Interviewer: The target is a DUF2255 family protein from unclassified Chloroflexota: MSFPPATLALLDRTAEVDIETRSAKGAAHRVPIWVVVDGEDVFVRTYRGDKSRWYRELRAAPGALVAGSKRIGVRAVPATDRESIRRTSDAYRAKYAKSGSLNSMLRQAVLDTTLRLEPA

The starting nanobody, numbered sequentially along its chain, is: QVQLVETGGGLVQPGGSLRLSCTASGFTFSDYNMNWVRQAPGKGLEWLSGIFFDGSDTYYADSVKGRFTISRDNAKNTLYLQMNSLQPDDTAVYFCAKPKHDTPPDFYTGHGGIWGQGTQVTVSS

Folding the sequences together gives this model.
Amino acid sequence: MSFPPATLALLDRTAEVDIETRSAKGAAHRVPIWVVVDGEDVFVRTYRGDKSRWYRELRAAPGALVAGSKRIGVRAVPATDRESIRRTSDAYRAKYAKSGSLNSMLRQAVLDTTLRLEPA
Amino acid sequence: QVQLVETGGGLVQPGGSLRLSCTASGFTFSDYNMNWVRQAPGKGLEWLSGIFFDGSDTYYADSVKGRFTISRDNAKNTLYLQMNSLQPDDTAVYFCAKPKHDTPPDFYTGHGGIWGQGTQVTVSS
Repeated sequence: MSFPPATLALLDRTAEVDIETRSAKGAAHRVPIWVVVDGEDVFVRTYRGDKSRWYRELRAAPGALVAGSKRIGVRAVPATDRESIRRTSDAYRAKYAKSGSLNSMLRQAVLDTTLRLEPA
Repeated sequence: QVQLVETGGGLVQPGGSLRLSCTASGFTFSDYNMNWVRQAPGKGLEWLSGIFFDGSDTYYADSVKGRFTISRDNAKNTLYLQMNSLQPDDTAVYFCAKPKHDTPPDFYTGHGGIWGQGTQVTVSS
């Protein structure tokens, strides 16, 4: 299954997308992250690896992206193949070229945190 | 509670140097990118410099590039700003700033950050 085209367009044009995740005890957490789109695929990464709460919680259970007024249910699939990593890095370079935080998302040490998000 | 305490300000002659320190408590310091900002009399906040959570990269506003150096010691929960070649228009209250979130959007944009009471730097002959 893939996201509707309008959802992909919304995510692609939204600079700061919130991710909402829940702990095992049900507590919800919501923080802004960087979301990139390449073709029909949606990718995310964390520069802090397993220190990122949203990343750990999203790997354990479905969450949601919130962009503007729209809430989009998602689940994470590891995307650590060479092509997905390259596509994600290229998409970050294109979308966030002007950000001082860009290089943190391109570091070798964080490439294996790459996730593909799918409709949940 | 989050606390940021800036020290090291004072009166210095033009061309002089100062080293500012910022001691952090109430949060996991090594999780956050950190910044220095300043406010000159009658002016708004000016972002000066930022440093990644692990110290691996640093950024500077053009107005201070080459003169100021940001650094951090995560073992001591301390952020530093070495200021060289100070001039009268560097006179301001200097603050260290913690972003609200430990994610990339907040490092660059300063979304609702927290800062301390600041330390006064005065550059005058």

Designer: Every structure and change in binding here is a computational prediction, not an observation.

Interviewer: The first step is P104->L in the binder's CDR3. True or false: it no longer binds as well as the starting design.

Designer: False; it is predicted to bind better. Proline rests against target W34 and M105, whereas leucine lies against target E16, P32 and I33 and makes a backbone hydrogen bond to Y47. Leucine offers more nonpolar reach and a backbone NH that proline lacks, and either may help. Binder F52 and P105 also gain packing, although binder D106 now sits near the like-charged target E16. This becomes the parent, the best design so far, on which the next step builds.

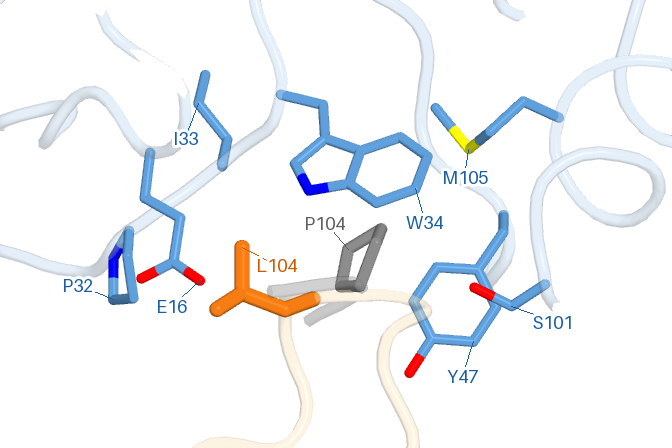
P104->L is shown with the old side chain gray, the new one orange and target residues, including E16, P32, I33 and Y47, blue. Each close-up shows one of several predicted models, with close polar atoms joined by dashes; the description keeps to bonds found in a majority of the models.

Interviewer: What happens to binding with N33->D in CDR1?

Designer: It likely drops sharply, so the parent stays. Asparagine touches target Y47, and with aspartate the complex has no reliable predicted structure. The two are similar in size, which suggests that a negative charge is costly beside that aromatic ring.

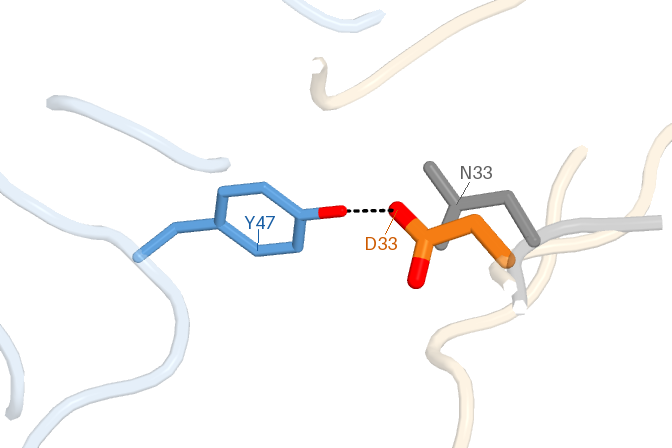
N33->D is shown with target Y47.

Interviewer: In the model, does L104->Y tighten or loosen the complex?

Designer: It loosens it, and leucine stays. The variant cannot be placed with confidence, so its contacts are unknown. A broad, rigid ring may fit poorly where leucine meets target E16, P32 and I33.

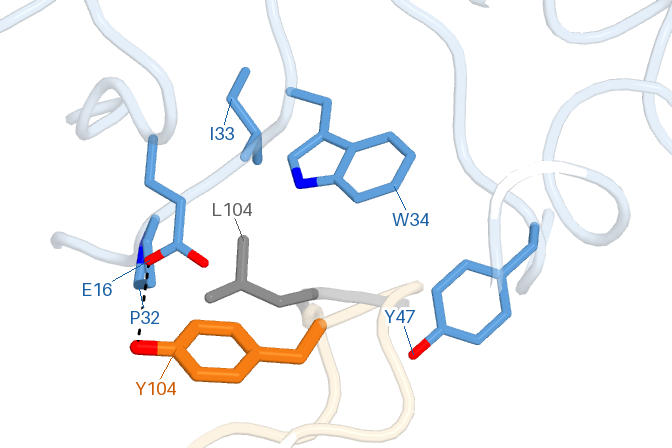
L104->Y is shown with target E16, P32, I33, W34 and Y47.

Interviewer: Compared with the parent, does L104->R improve binding?

Designer: No, predicted binding declines greatly, and the replacement is dropped. Arginine could in principle pair with target E16, but no dependable arrangement emerges. Leucine's other partners, target P32 and I33, are nonpolar and probably suit a charged side chain poorly.

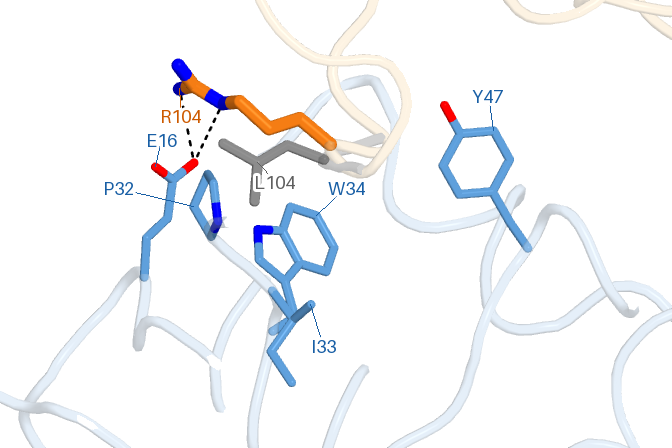
L104->R is shown with target E16, P32, I33, W34 and Y47.

Interviewer: How do Y59->S in CDR2 and P105->A in CDR3 together affect the thermodynamic favourability of binding?

Designer: It is predicted to fall steeply, so neither is kept. In the parent, tyrosine touches target S101, and proline nestles against target W34, Y47 and M105. The variant's placement is uncertain. Both replacements trim packing surface, and this step cannot separate their effects.

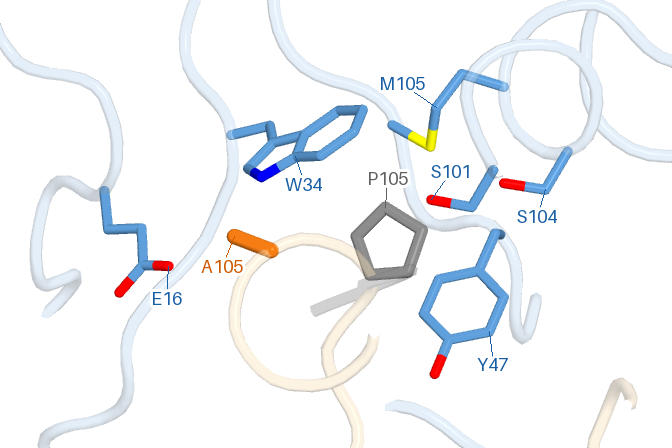
P105->A is laid onto the parent's pose, with target W34, Y47, S101 and M105.

Interviewer: True or false: with F52->Y and D106->W, the binder no longer binds as well as the parent.

Designer: True, it is predicted to bind less well, and both are dropped. Binder F52 contacts target Y47 and S104, while binder D106 touches target W34 and hydrogen-bonds to S99. Tryptophan removes the charge near target E16, but its bulk or tyrosine's hydroxyl may cost more. Without a trustworthy structure, the cause stays open.

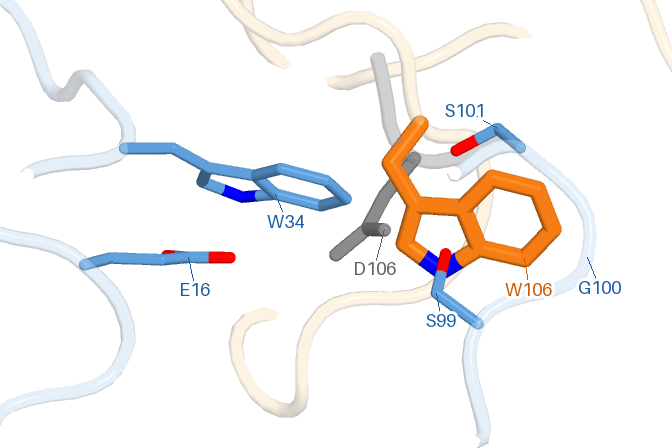
D106->W is shown with target E16, W34, S99, G100 and S101.

Interviewer: What happens to binding in the variant with T103->I and P105->Y?

Designer: It likely goes far down, leaving the parent in place. Threonine sits against target V31 and W54 and hydrogen-bonds to the backbone of target P32. Isoleucine lacks the hydroxyl for that bond, and tyrosine may crowd proline's site by target W34. The new contacts cannot be assigned.

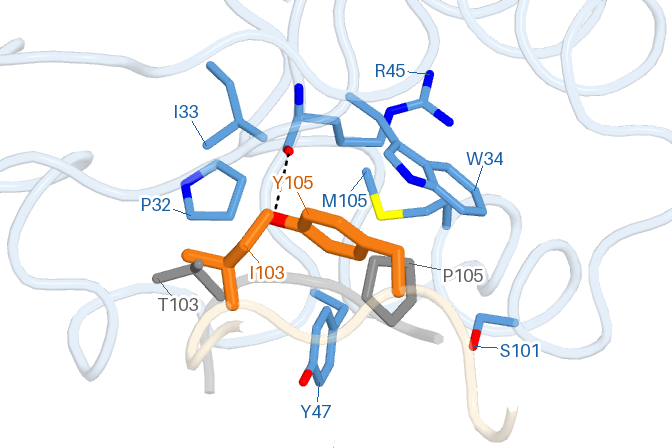
T103->I and P105->Y are shown with target P32, W34, Y47 and M105.

Interviewer: Does T103->Q tighten or loosen the modelled complex?

Designer: It loosens it, so threonine stays. Glutamine still touches target V31 and W54 and adds hydrogen bonds to target S52 and W54. However, the bond to the target's P32 backbone disappears, as does the one from binder D106 to target S99. The new bonds apparently fail to repay those losses.

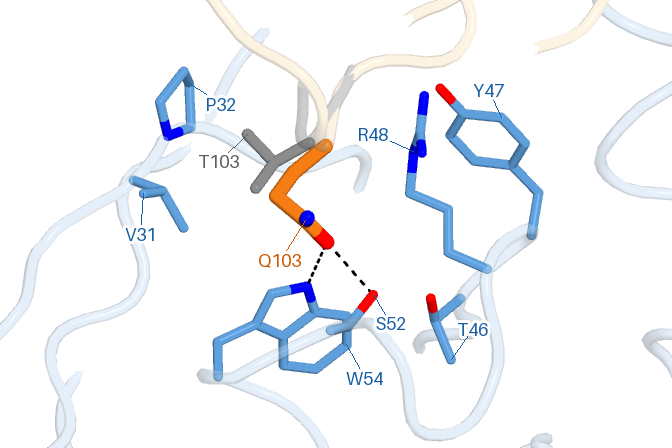
T103->Q is shown with target V31, P32, S52 and W54.

Interviewer: Against the parent, does the P105->F version bind better?

Designer: No, computed binding declines severely, with no clear bound arrangement, and proline stays. Phenylalanine is hydrophobic, like target W34, Y47 and M105, but it may be too large for the space. It also lacks proline's constraint on the backbone, which here hydrogen-bonds to target S101.

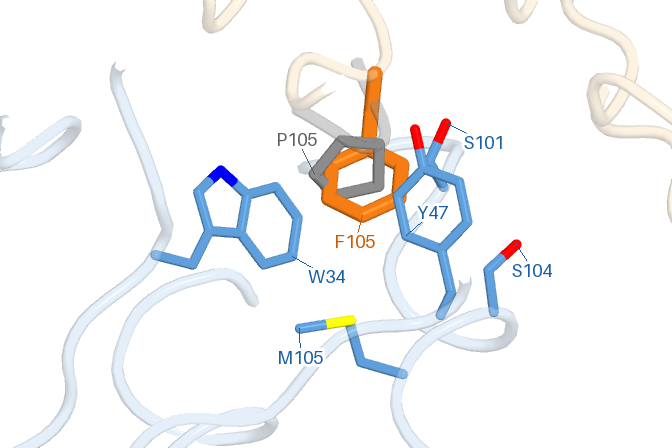
P105->F is shown with target W34, Y47, S101 and M105.

Interviewer: How is the favourability of binding affected by P105->A alone?

Designer: It goes down greatly in the prediction, so this too is discarded. The new contacts are uncertain, but alanine is unlikely to crowd anything. Since both small and large replacements lose, proline probably supplies a particular loop shape as well as a close fit against target W34, Y47 and M105.

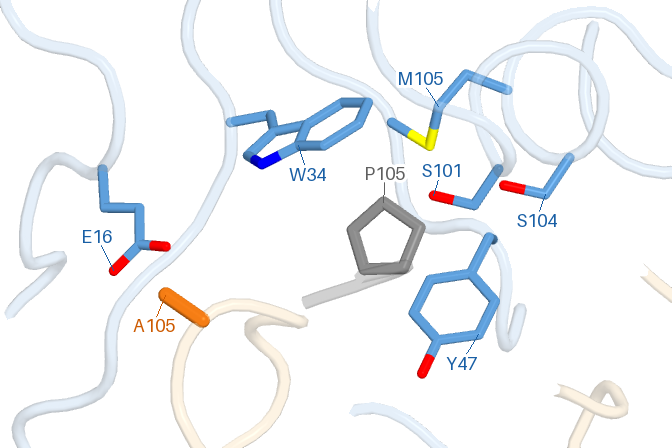
P105->A is laid onto the parent's pose, with target W34, Y47, S101 and M105.

Interviewer: True or false: with T103->W and P105->V, binding falls short of the parent's.

Designer: True, it is predicted to be far weaker, and neither carries forward. No credible complex shows why. Tryptophan may overfill threonine's place by target V31 and W54, while valine approximates proline's size without its ring. Either could be responsible.

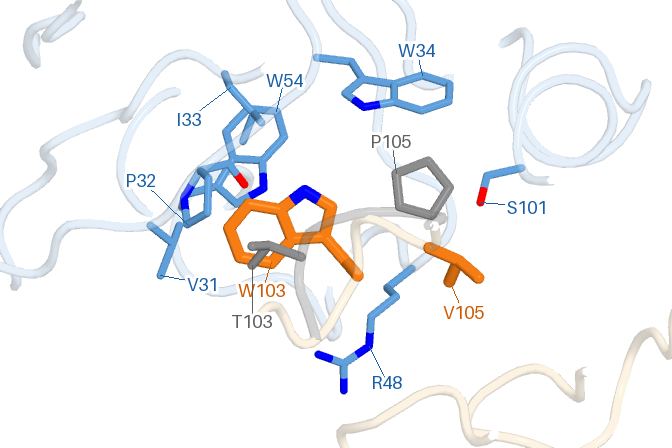
T103->W and P105->V are shown with target V31, P32, W34 and W54.

Interviewer: What happens to binding with T103->M?

Designer: It likely falls a long way, and threonine is retained. The binder has no settled position on the target. Methionine offers nonpolar surface for target V31 and W54, but no hydroxyl for the P32 backbone. Together with glutamine's result, this suggests the site prefers a short hydrogen-bond donor.

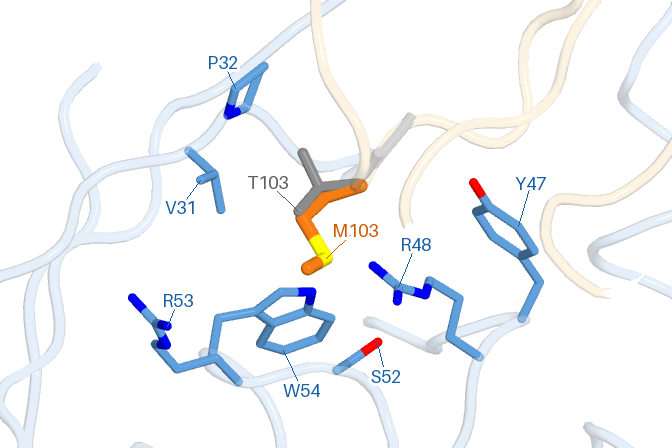
T103->M is shown with target V31, P32, S52 and W54.

Interviewer: In the model, do D102->A and L104->M tighten or loosen the complex?

Designer: They loosen it greatly and are both dropped. Alanine cannot keep aspartate's salt bridge with target R48, and methionine puts a more flexible chain where leucine meets target P32 and I33. The lost charge is a plausible cause, but the geometry is unresolved and neither replacement is tested alone.

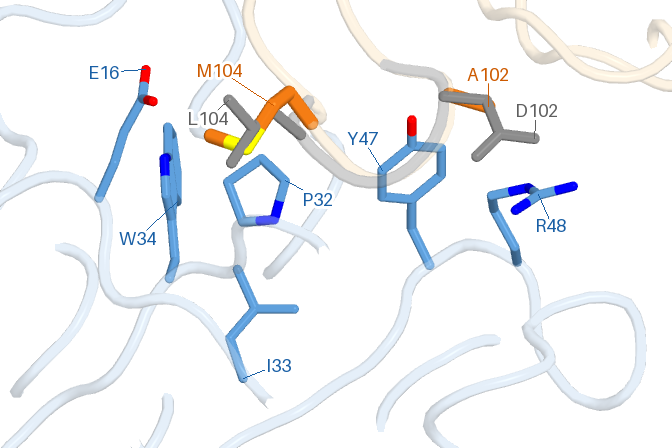
D102->A and L104->M are shown with target P32, I33, Y47 and R48.

Interviewer: Compared with the parent, does the version with S30->D and Y59->Q have improved binding?

Designer: Yes, predicted binding improves, and this becomes the parent. Aspartate in CDR1 only grazes target K51, as serine does, though their opposite charges may help. Glutamine trades tyrosine's contact with target S101 for packing against target G100 and a hydrogen bond to its backbone. Binder F107 also loses touch with target S101. The gain belongs to the pair.

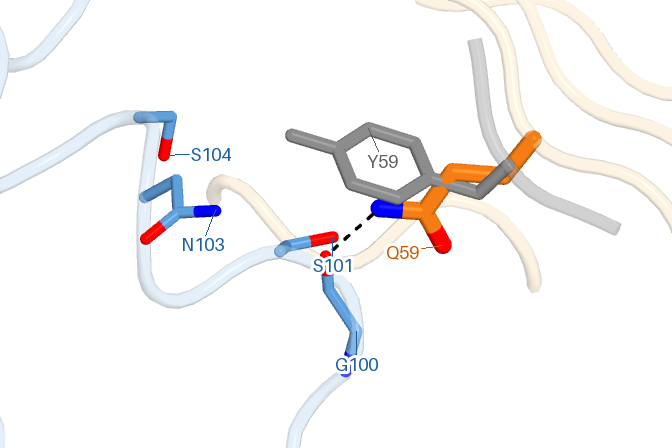
Y59->Q is shown with target G100, S101, N103 and S104.

Interviewer: How does F52->L in CDR2 affect the thermodynamic favourability of binding?

Designer: It is predicted to go up, giving a new parent. Leucine keeps phenylalanine's contacts with target Y47 and S104. Meanwhile, binder N33 gains packing against target Y47, and binder D106 gains hydrogen bonds to target S101. A smaller hydrophobic side chain may let the surrounding loops settle closer.

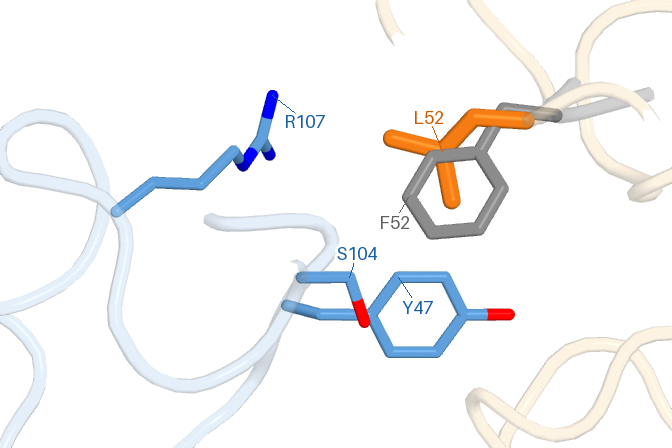
F52->L is shown with target Y47, S104 and R107.

Interviewer: True or false: with D106->S and G110->V in CDR3, the binder no longer binds as well as the parent.

Designer: False; it is expected to bind better, and both carry forward. Serine gives up aspartate's hydrogen bonds to target S99 and S101 and only brushes G100, but it removes the like charge near target E16. Binder D57 and P105 form new contacts with target S101, while binder Q59 loses its packing against target G100. Relief of repulsion may explain the gain. Binder position 110 has no lasting target contact before or after, yet valine could affect the loop's shape, so neither replacement gets sole credit.

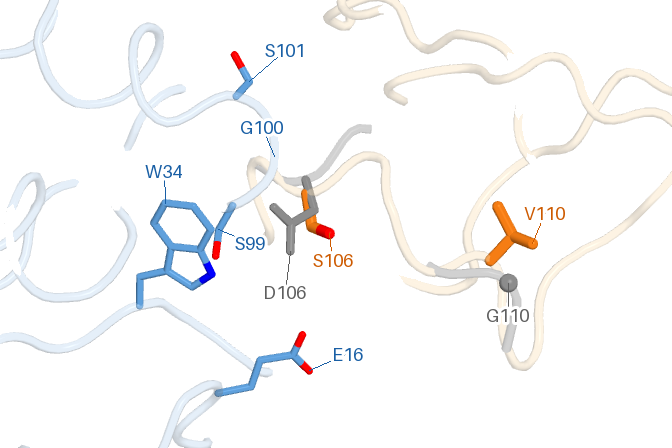
D106->S and G110->V are shown with target E16, S99, G100 and S101.

Interviewer: What happens to binding in the L52->E variant?

Designer: It likely drops steeply, so leucine stays. Glutamate hydrogen-bonds to target S104 but gives up leucine's packing against target Y47 and S104. Binder N33, F53 and S56 also lose contacts with target Y47, R48 and R107, respectively. A charge in this nonpolar position seems to unsettle its neighbours.

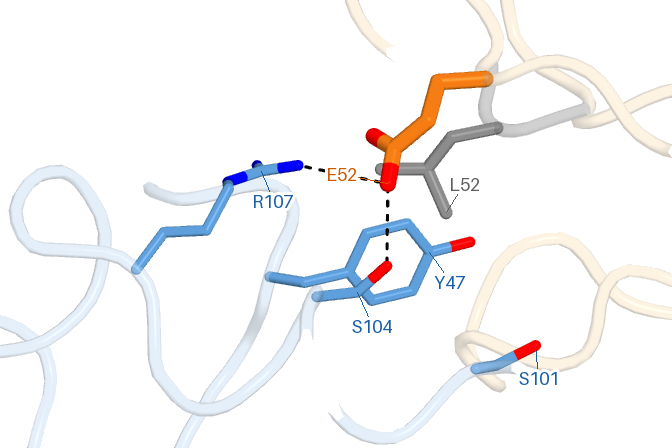
L52->E is shown with target Y47, S101, S104 and R107.

Interviewer: Do N33->D and P105->A together tighten or loosen the modelled complex?

Designer: They loosen it greatly, and the parent stands. There, asparagine hydrogen-bonds to target Y47, and proline fits against target W34, Y47, S101 and M105. The variant yields no reliable structure, but each replacement loses heavily alone on an earlier parent, so both probably contribute.

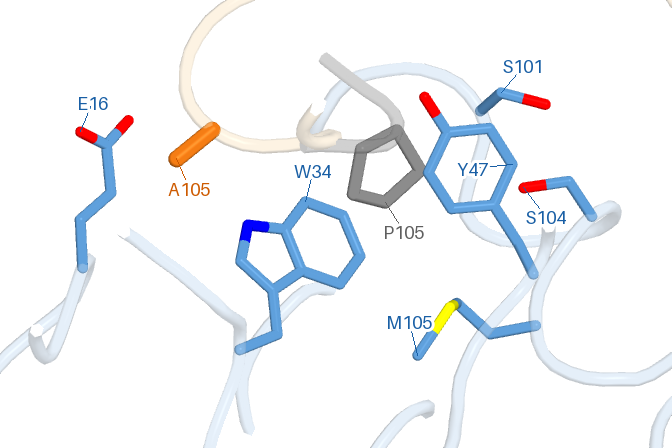
P105->A is laid onto the parent's pose, with target W34, Y47, S101 and M105.

Interviewer: Which design is best overall?

Designer: The one carrying S30->D, F52->L, Y59->Q, P104->L, D106->S and G110->V. Its interface is confidently modelled, and it is predicted to bind far better than the start. Its sequence is: QVQLVETGGGLVQPGGSLRLSCTASGFTFDDYNMNWVRQAPGKGLEWLSGILFDGSDTQYADSVKGRFTISRDNAKNTLYLQMNSLQPDDTAVYFCAKPKHDTLPSFYTVHGGIWGQGTQVTVSS

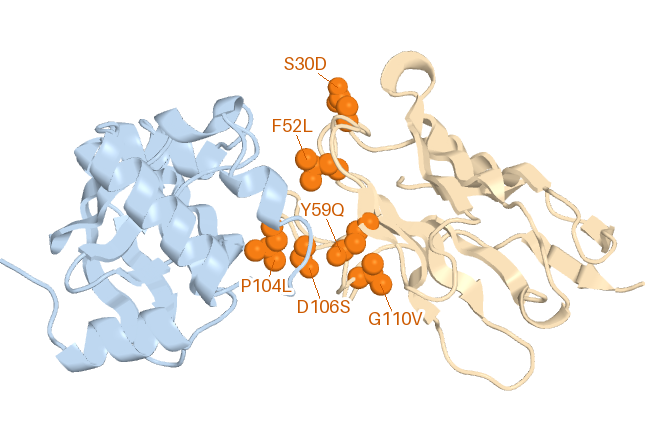
The final complex shows the target in pale blue and the binder in pale orange, with side chains that differ from the start as orange spheres.

Interviewer: What does this target want from a binder?

Designer: The predictions favor a closely fitted CDR3. Acidic D102 pairs with target R48, and short T103 offers a hydroxyl to the target's P32 backbone. Aliphatic L104 covers target P32 and I33, while P105 sits against target W34, Y47 and M105.

Around target Y47, they favor neutral N33 and hydrophobic L52 and F53 on the binder. Its acidic D30, D31 and D54 meet the target's basic K51, R48 and R107, although none of these salt bridges is tested alone.

They disfavor negative charge at binder positions 33 and 52, longer side chains at 103, tyrosine or arginine at 104, and replacing proline at 105. A small neutral residue at 106, avoiding repulsion from target E16, and glutamine at 59 also look useful, though that evidence comes only from paired replacements.